Designing a minibinder against an Enterococcus deoxyribonuclease I

The target is a protein from Enterococcus listed as deoxyribonuclease I, or possibly one domain of it.

Target sequence: MQERTIKEIYQRLLFHQGPSGWWPANSKVEILLGAILVQNTNWQNAARSLENLKVATDFTPKRLCQLSQGEIRDLIRPSGFYQNKSRGIKELLVFLDNWDFNYGKIADYYGENLRKVLLQLHGIGEETADVLLLYVFDQVVFVADTYARRLFANLGMNSQTYRQLANQIDLVEFTLTEAQDFHGQIDEFGKEWLRGKDRFGESFLADILLIGKKEDHE

Starting binder, 65 residues: MDKNKFYKFGKKYYKEFTEEEKELAVKFAMFFMANPNYTEEDFKNHFSEEEIKSMKEIIKKYESR

Here is the predicted structure of the unmutated complex.
């Protein structure tokens, strides 16, 4: 087994998989809608909902904010859980509208409290809040989603919950773009090697442990 | 070189690169990621003329197919 830092593990993911291109969207508005819509569903269903919203609003803040929660709910039916998602989307849009969609001002004003504010929005959990921080509010944060938890367990970290993993990972020396790419790299690695049956042992990371960890295959 | 064009190129052809080509492409990707607001001077100071020429040849090799 070869021990590696988190930054070195990211560098190996990048070397083997190439740049991830995450998040594939044309605007932060599209990203924030997609982040909510993809919860508990697949990307194809979320994409159908995004297309409906694009046709209705062209993703402009003005037109989006003119939609009622009920209108949003009807447009996003393909994503499932559309009662909760439509409420969450509406609350996020109202929040952003109070700041004229100035993401930088929001981040500067709330500072470390921004995560708590996002978590107070209906139907926005820890993963979605951190995705918003990472891609919309330009904060260097780690997203401890399911594939990240599976990857780091194979790398010797005994972390079963979102919070357990998130509290152990520090993206020291990551730029914003590297942190975004890392999230995408983990998703791509997880889809290839960790979806369904754990195939980590067949992967290009099979002989790697995080520095200071013993091999642990839980 | 435009970083957006570089990422598009990489997404399309990276899996076909030789290991030597991957090493150079990763070096460029790492520069763009570490320097999101880079200037042309930053770019030219970071990479040798040989590295820039080699990356241009890689792009030409794969886009000419």
């Amino acid at each position: 087994m070869q021990e590696r830092t988190i930054k070195e593990i990211y560098q190996r993911l990048l070397f083997h998989q190439g740049p991830s291109g995450w998040w594939p969207a044309n605007s932060k508005v599209e990203i924030l809608l997609g982040a909510i819509l993809v919860q508990n569903t697949n990307w194809q269903n979320a994409a159908r909902s995004l297309e409906n919203l694009k046709v209705a609003t062209d993703f402009t803040p003005k037109r989006l904010c003119q939609l009622s929660q009920g209108e949003i709910r009807d447009l996003i039916r393909p994503s499932g859980f559309y009662q909760n998602k439509s409420r969450g989307i509406k609350e996020l849009l109202v929040f952003l509208d109070n700041w004229d969609f100035n993401y930088g001002k929001i981040a500067d004003y709330y500072g470390e409290n921004l995560r708590k504010v996002l978590l107070q929005l209906h139907g926005i959990g820890e993963e979605t809040a951190d995705v918003l921080l990472l891609y919309v509010f330009d904060q260097v944060v780690f997203v401890a989603d399911t594939y990240a938890r599976r990857l780091f367990a194979n790398l010797g970290m005994n972390s079963q919950t979102y919070r357990q993993l998130a509290n152990q990972i520090d993206l020291v020396e990551f730029t914003l773009t590297e942190a975004q790419d890392f999230h995408g790299q983990i998703d791509e690695f997880g889809k290839e090697w960790l979806r369904g049956k754990d195939r980590f042992g067949e992967s290009f990371l099979a002989d790697i442990l995080l520095i200071g960890k013993k091999e642990d295959h839980e | 070189m435009d970083k957006n064009k570089f990422y598009k190129f990489g997404k399309k052809y990276y899996k076909e690169f030789t290991e030597e080509e991957k090493e150079l492409a990763v070096k460029f990707a790492m520069f763009f990621m570490a320097n999101p607001n880079y200037t042309e001077e930053d770019f030219k100071n970071h990479f040798s003329e040989e590295e820039i020429k080699s990356m241009k040849e890689i792009i030409k090799k794969y886009e000419s197919r």

The site joins a helical stretch of the target, including Leu14, Phe15 and Gln17, with the loop from Gly18 to Ser20 and a neighbouring patch between Thr175 and Glu188. The binder faces it with its first two helices. All structures and binding effects here are computed, and however plausible, none has been measured. Each round mutates the best design so far, called the parent sequence.

Q: The binder's Met33 rests against the target's Leu14, Thr177 and Asp181. How does M33R fare compared with the parent sequence?

A: It is predicted to fare about equally, so Met33 stays. The binder shifts, and the arginine leaves Leu14 to hydrogen-bond with the target's Gln180 and Trp22 backbone. The new polar contacts may simply offset the lost hydrophobic one.

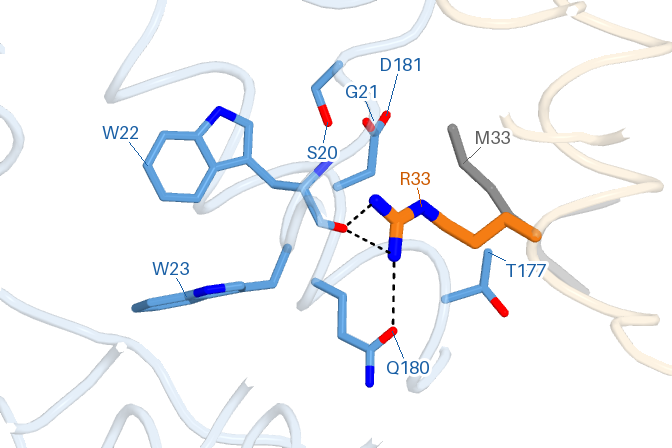
M33R near the target's Trp22, Gln180 and Asp181, with the old side chain in gray, the new one in orange and target residues in blue. Dashes in these pictures mark polar contacts in a single prediction; only those that persist from model to model count as bonds in the text.

Q: The binder's Ala34 has no steady contact with the target. What is the binding outcome of A34I?

A: A predicted reduction, and Ala34 is kept. No reliable pose emerges, so contacts cannot explain the result. A branched side chain may be too bulky here.

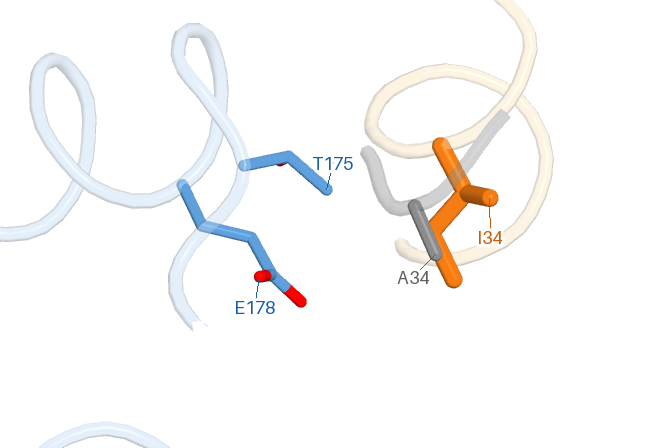
A34I beside the target's Thr175 and Glu178.

Q: The binder's Lys11 hydrogen-bonds to the target's Ser20 backbone and forms a salt bridge with Glu188, while Met33 lies on Leu14. Would K11L with M33F bind better or worse?

A: Worse, by prediction, and both are dropped. The pose is uncertain. Leucine cannot make either of lysine's polar bonds, and phenylalanine may fit poorly, but we cannot separate the two effects.

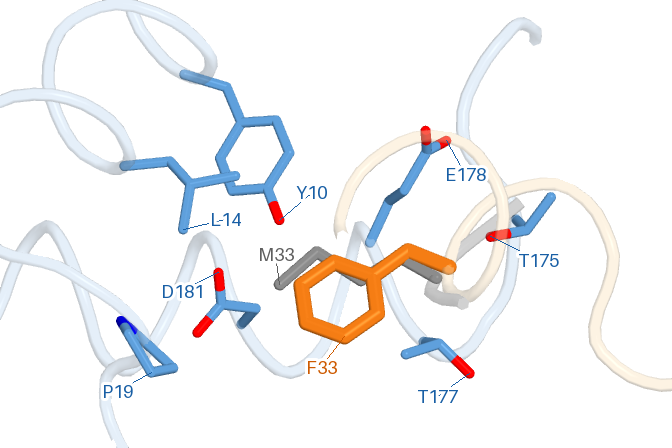
M33F among the target's Leu14, Thr177 and Asp181.

Q: The binder's Val26 touches the target's Leu14 and Phe15, and Met33 also reaches Leu14. What do V26E and M33L together do to target engagement?

A: Probably much weaker engagement in the model, so neither is adopted. There is no dependable pose. A carboxylate against hydrophobic residues could be costly, though this pair alone cannot assign blame.

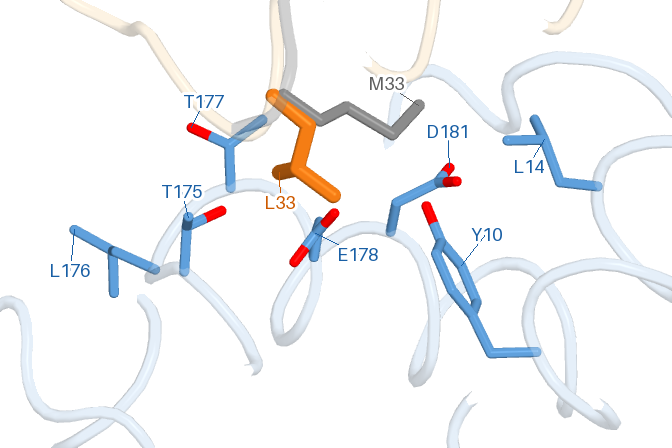
M33L with the target's Leu14, Thr177 and Asp181.

Q: The binder's Lys22 lies against the target's Phe15. With K22E, would the binder hold on more firmly?

A: No, far less firmly, the prediction says, and Lys22 remains. The variant finds no convincing pose. Lysine's long chain and positive charge can both suit an aromatic ring, whereas glutamate is shorter and negative.

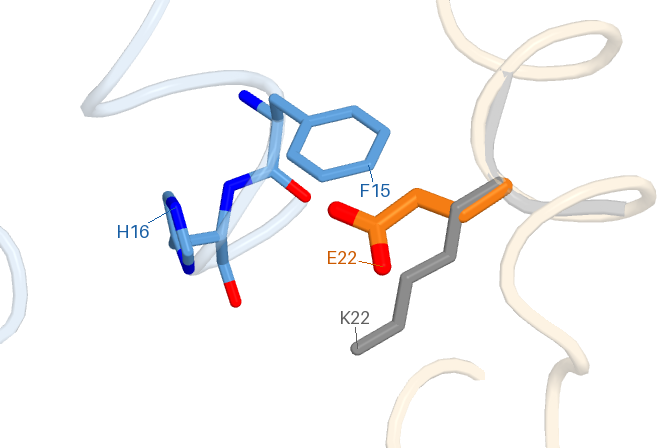
K22E near the target's Phe15 and His16.

Q: The binder's Gly10 makes no lasting target contact, and Ala29 touches the target's Pro19. How does G10A with A29L fare?

A: Far better in the prediction, and this becomes the parent sequence. Ala10 now meets Pro19, and Leu29 spans Pro19 and Leu14. The binder's Lys15 gains a hydrogen bond to the target's Gln17 backbone, although Lys11 loses its salt bridge. Fuller hydrophobic packing is a likely reason, and alanine also favors a helix more than glycine does. The credit belongs to the pair.

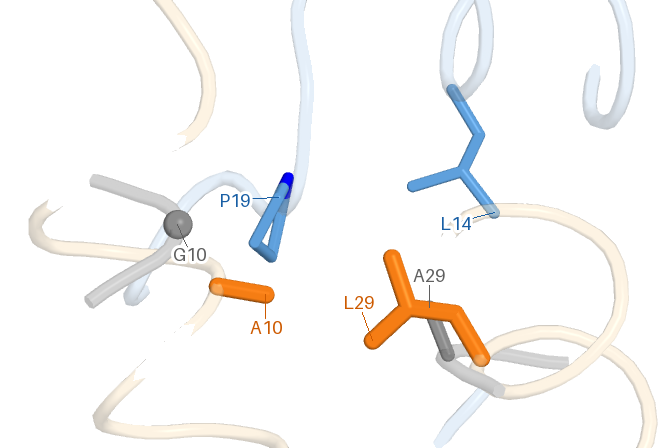
G10A and A29L around the target's Leu14 and Pro19.

Q: The binder's Ala10 sits on the target's Pro19. Its Tyr14 covers Phe15, Gln17, Gly18 and Pro19 and hydrogen-bonds to the Phe15 backbone. What comes of A10N with Y14R?

A: A large predicted reduction, and both are discarded. No trustworthy pose remains. Asparagine may be too large or polar beside the proline, and arginine may be a poor substitute for a broad ring. Either could be responsible.

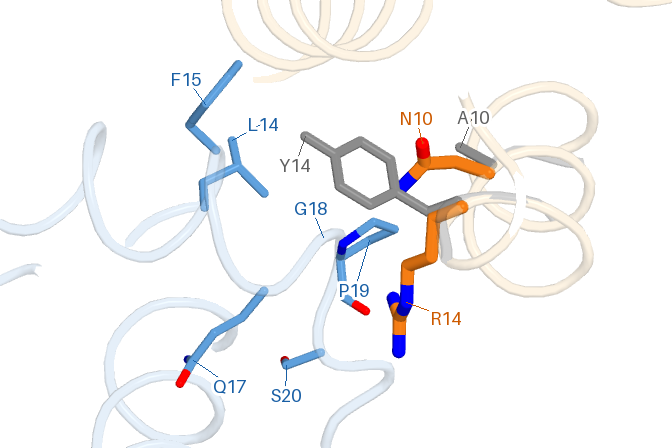
A10N and Y14R by the target's Phe15, Gln17, Gly18 and Pro19.

Q: The binder's Met33 now touches the target's Leu14, Thr177, Glu178 and Asp181, and its backbone hydrogen-bonds to Thr175. Would M33L alone bind better or worse?

A: Better, as modelled, and it joins the parent sequence. Leu33 keeps these contacts except Glu178 and adds a backbone hydrogen bond to Thr177, while the binder's Lys15 lets go of Gln17. The less flexible leucine may seat the helix better. This casts suspicion on V26E in the earlier pair, though the parent sequence has changed since then.

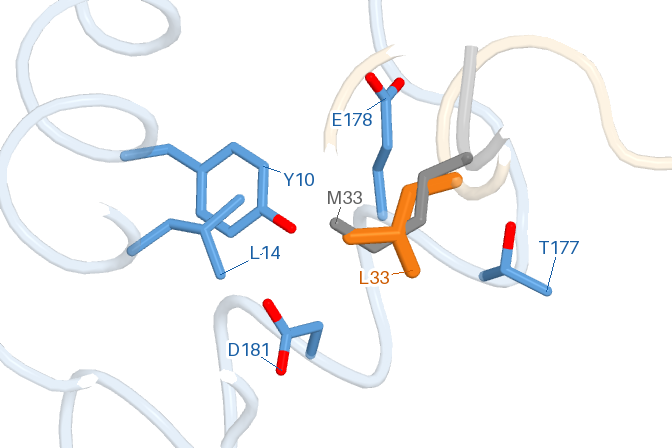
M33L against the target's Leu14, Thr177 and Asp181.

Q: The binder's Glu19 only grazes the target's Phe15, while Lys22 rests on it. What would you predict for E19A with K22D?

A: Much weaker engagement is expected, so the parent sequence stands. The pose cannot be trusted. As with K22E, an acid replaces the lysine beside the ring, which makes K22D the likelier cause, although E19A may contribute.

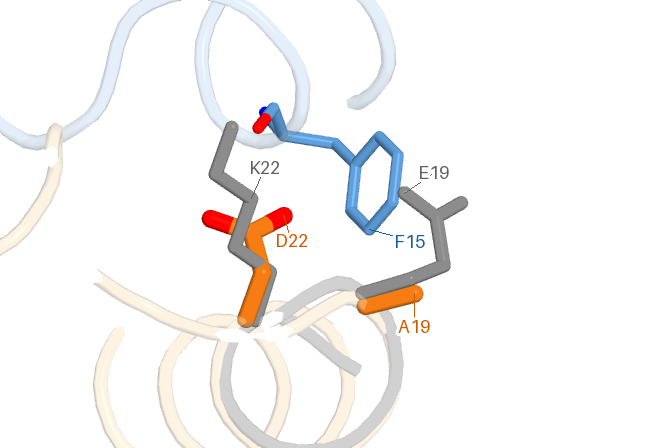
E19A and K22D next to the target's Phe15.

Q: The binder's Ala34 now brushes the target's Thr175 and Glu178. Would A34E give a firmer hold?

A: No, the computed hold is less firm, and Ala34 stays. Glu34 forms a salt bridge with the target's Lys7 but presses against the like-charged Glu178, and the binder's Tyr7 loses a hydrogen bond to the target's Gly21 backbone. Repulsion may outweigh the new bridge. Since isoleucine also lost ground, size may matter too.

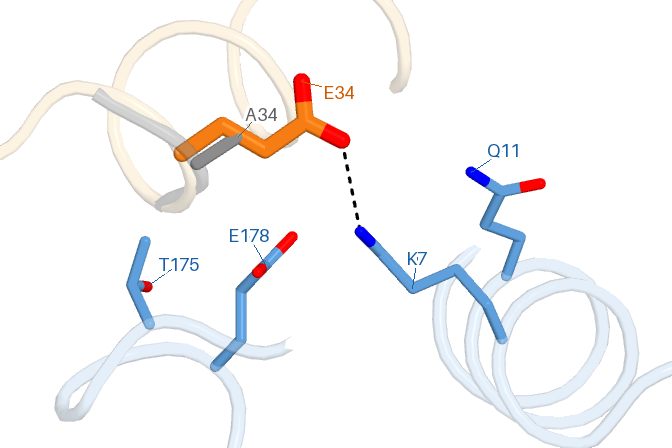
A34E with the target's Lys7, Thr175 and Glu178.

Q: The binder's Ala10 still contacts the target's Pro19. How does A10E compare with the parent sequence?

A: It is predicted to fare far worse and is set aside. No clear pose is found. Together with the pair containing A10N, this suggests that the space against Pro19 suits a small, nonpolar side chain.

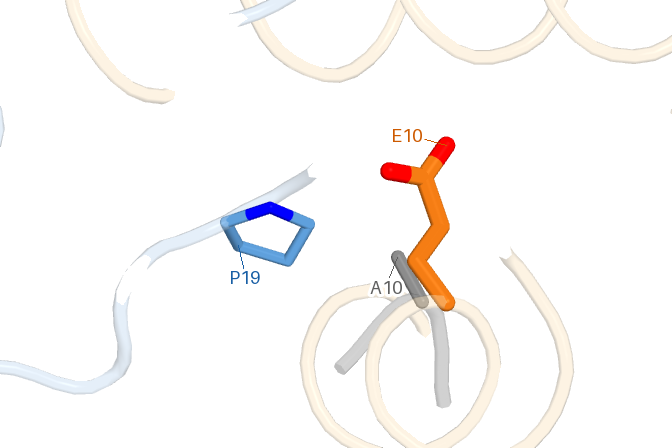
A10E beside the target's Pro19.

Q: The binder's Glu19 makes only glancing contact with the target's Phe15. What is the outcome of E19L?

A: A predicted improvement, which is carried forward. Leu19 settles against Phe15, probably giving the ring a hydrophobic partner where there had been a charge.

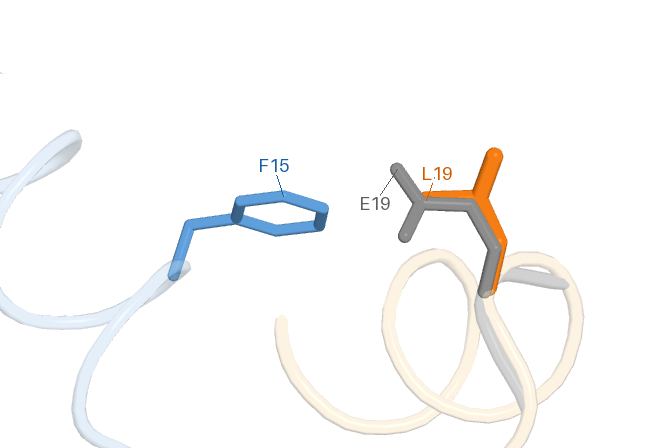
E19L at the target's Phe15.

Q: The binder's Lys15 again lies along the target's Gln17 and hydrogen-bonds to its backbone, while Phe32 just reaches Thr177. Would K15A with F32H bind better or worse?

A: Worse in the model, so neither is retained. Neither new residue keeps a steady target contact. Losing the lysine's hydrogen bond is a plausible cause, but a contribution from F32H cannot be excluded.

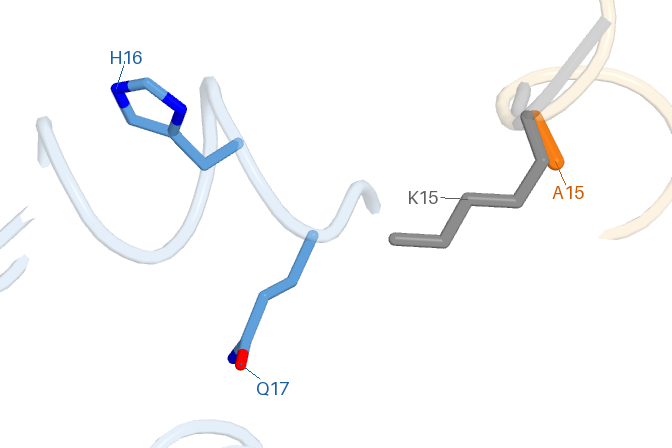
K15A near the target's His16 and Gln17.

Q: The binder's Lys22 continues to rest on the target's Phe15. What is the consequence of K22P for engagement?

A: It is predicted to be much weaker, and Lys22 is kept. No credible pose results. Proline tends to disrupt a helix, and like both acids it removes the long, positive side chain from the ring.

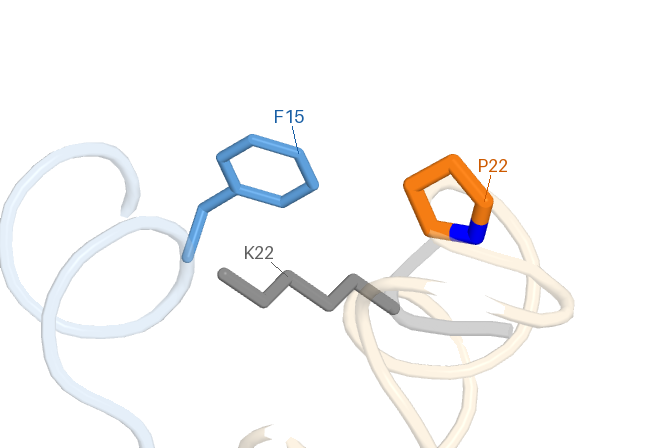
K22P beside the target's Phe15.

Q: The binder's Tyr7 touches the target's Pro19 and Gly21, hydrogen-bonding to Asp181 and to the Ser20 and Gly21 backbones. Its Val26 touches Leu14 and Phe15. Would Y7F with V26S hold on more firmly?

A: Yes, more firmly by prediction, and both are adopted. Phe7 keeps only Pro19, and Ser26 only Phe15. Contacts are lost, so they do not explain the gain, and neither mutation can be credited alone.

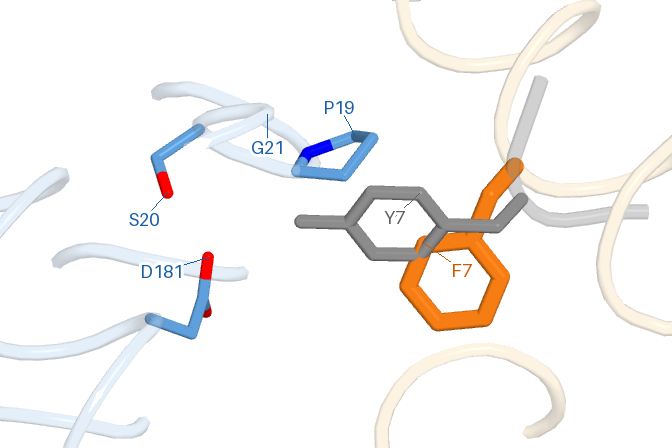
Y7F near the target's Pro19, Ser20, Gly21 and Asp181.

The best design overall therefore carries Y7F, G10A, E19L, V26S, A29L and M33L. It is predicted to bind far better than the starting binder, with a confidently modelled interface.

Final sequence: MDKNKFFKFAKKYYKEFTLEEKELASKFLMFFLANPNYTEEDFKNHFSEEEIKSMKEIIKKYESR

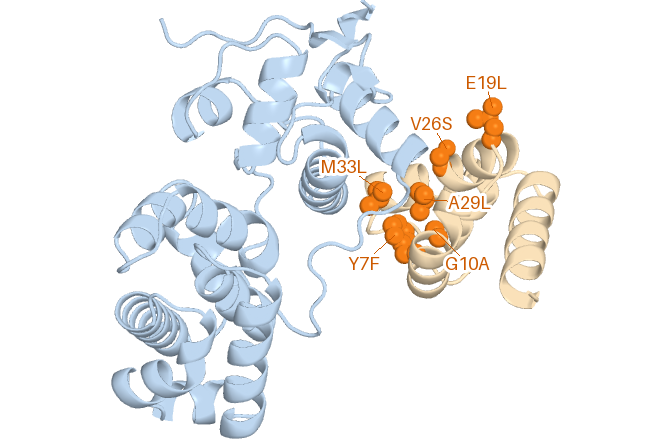
The whole final complex, with the target in pale blue, the binder in pale orange and the side chains that differ from the start as orange spheres.

So what does this target want? The predictions favor hydrophobic cover for its Leu14, Phe15 and Pro19. Around Pro19, that means an aromatic ring at binder position 7, a small alanine at 10 and a leucine at 29 that also reaches Leu14. Around Phe15, it means the binder's Tyr14, Leu19 and Lys22, with a small, uncharged residue at 26. Leucine at 33 links the target's Leu14 to Thr177 and Asp181. The binder's Lys11 and Lys15 both pair with the target's Glu188 in the final model and appear worth keeping, although each was changed only alongside another mutation.

The predictions argue against larger polar residues at binder position 10, acids or proline at 22, bulk or negative charge at 34 and, less certainly, an acid at 26.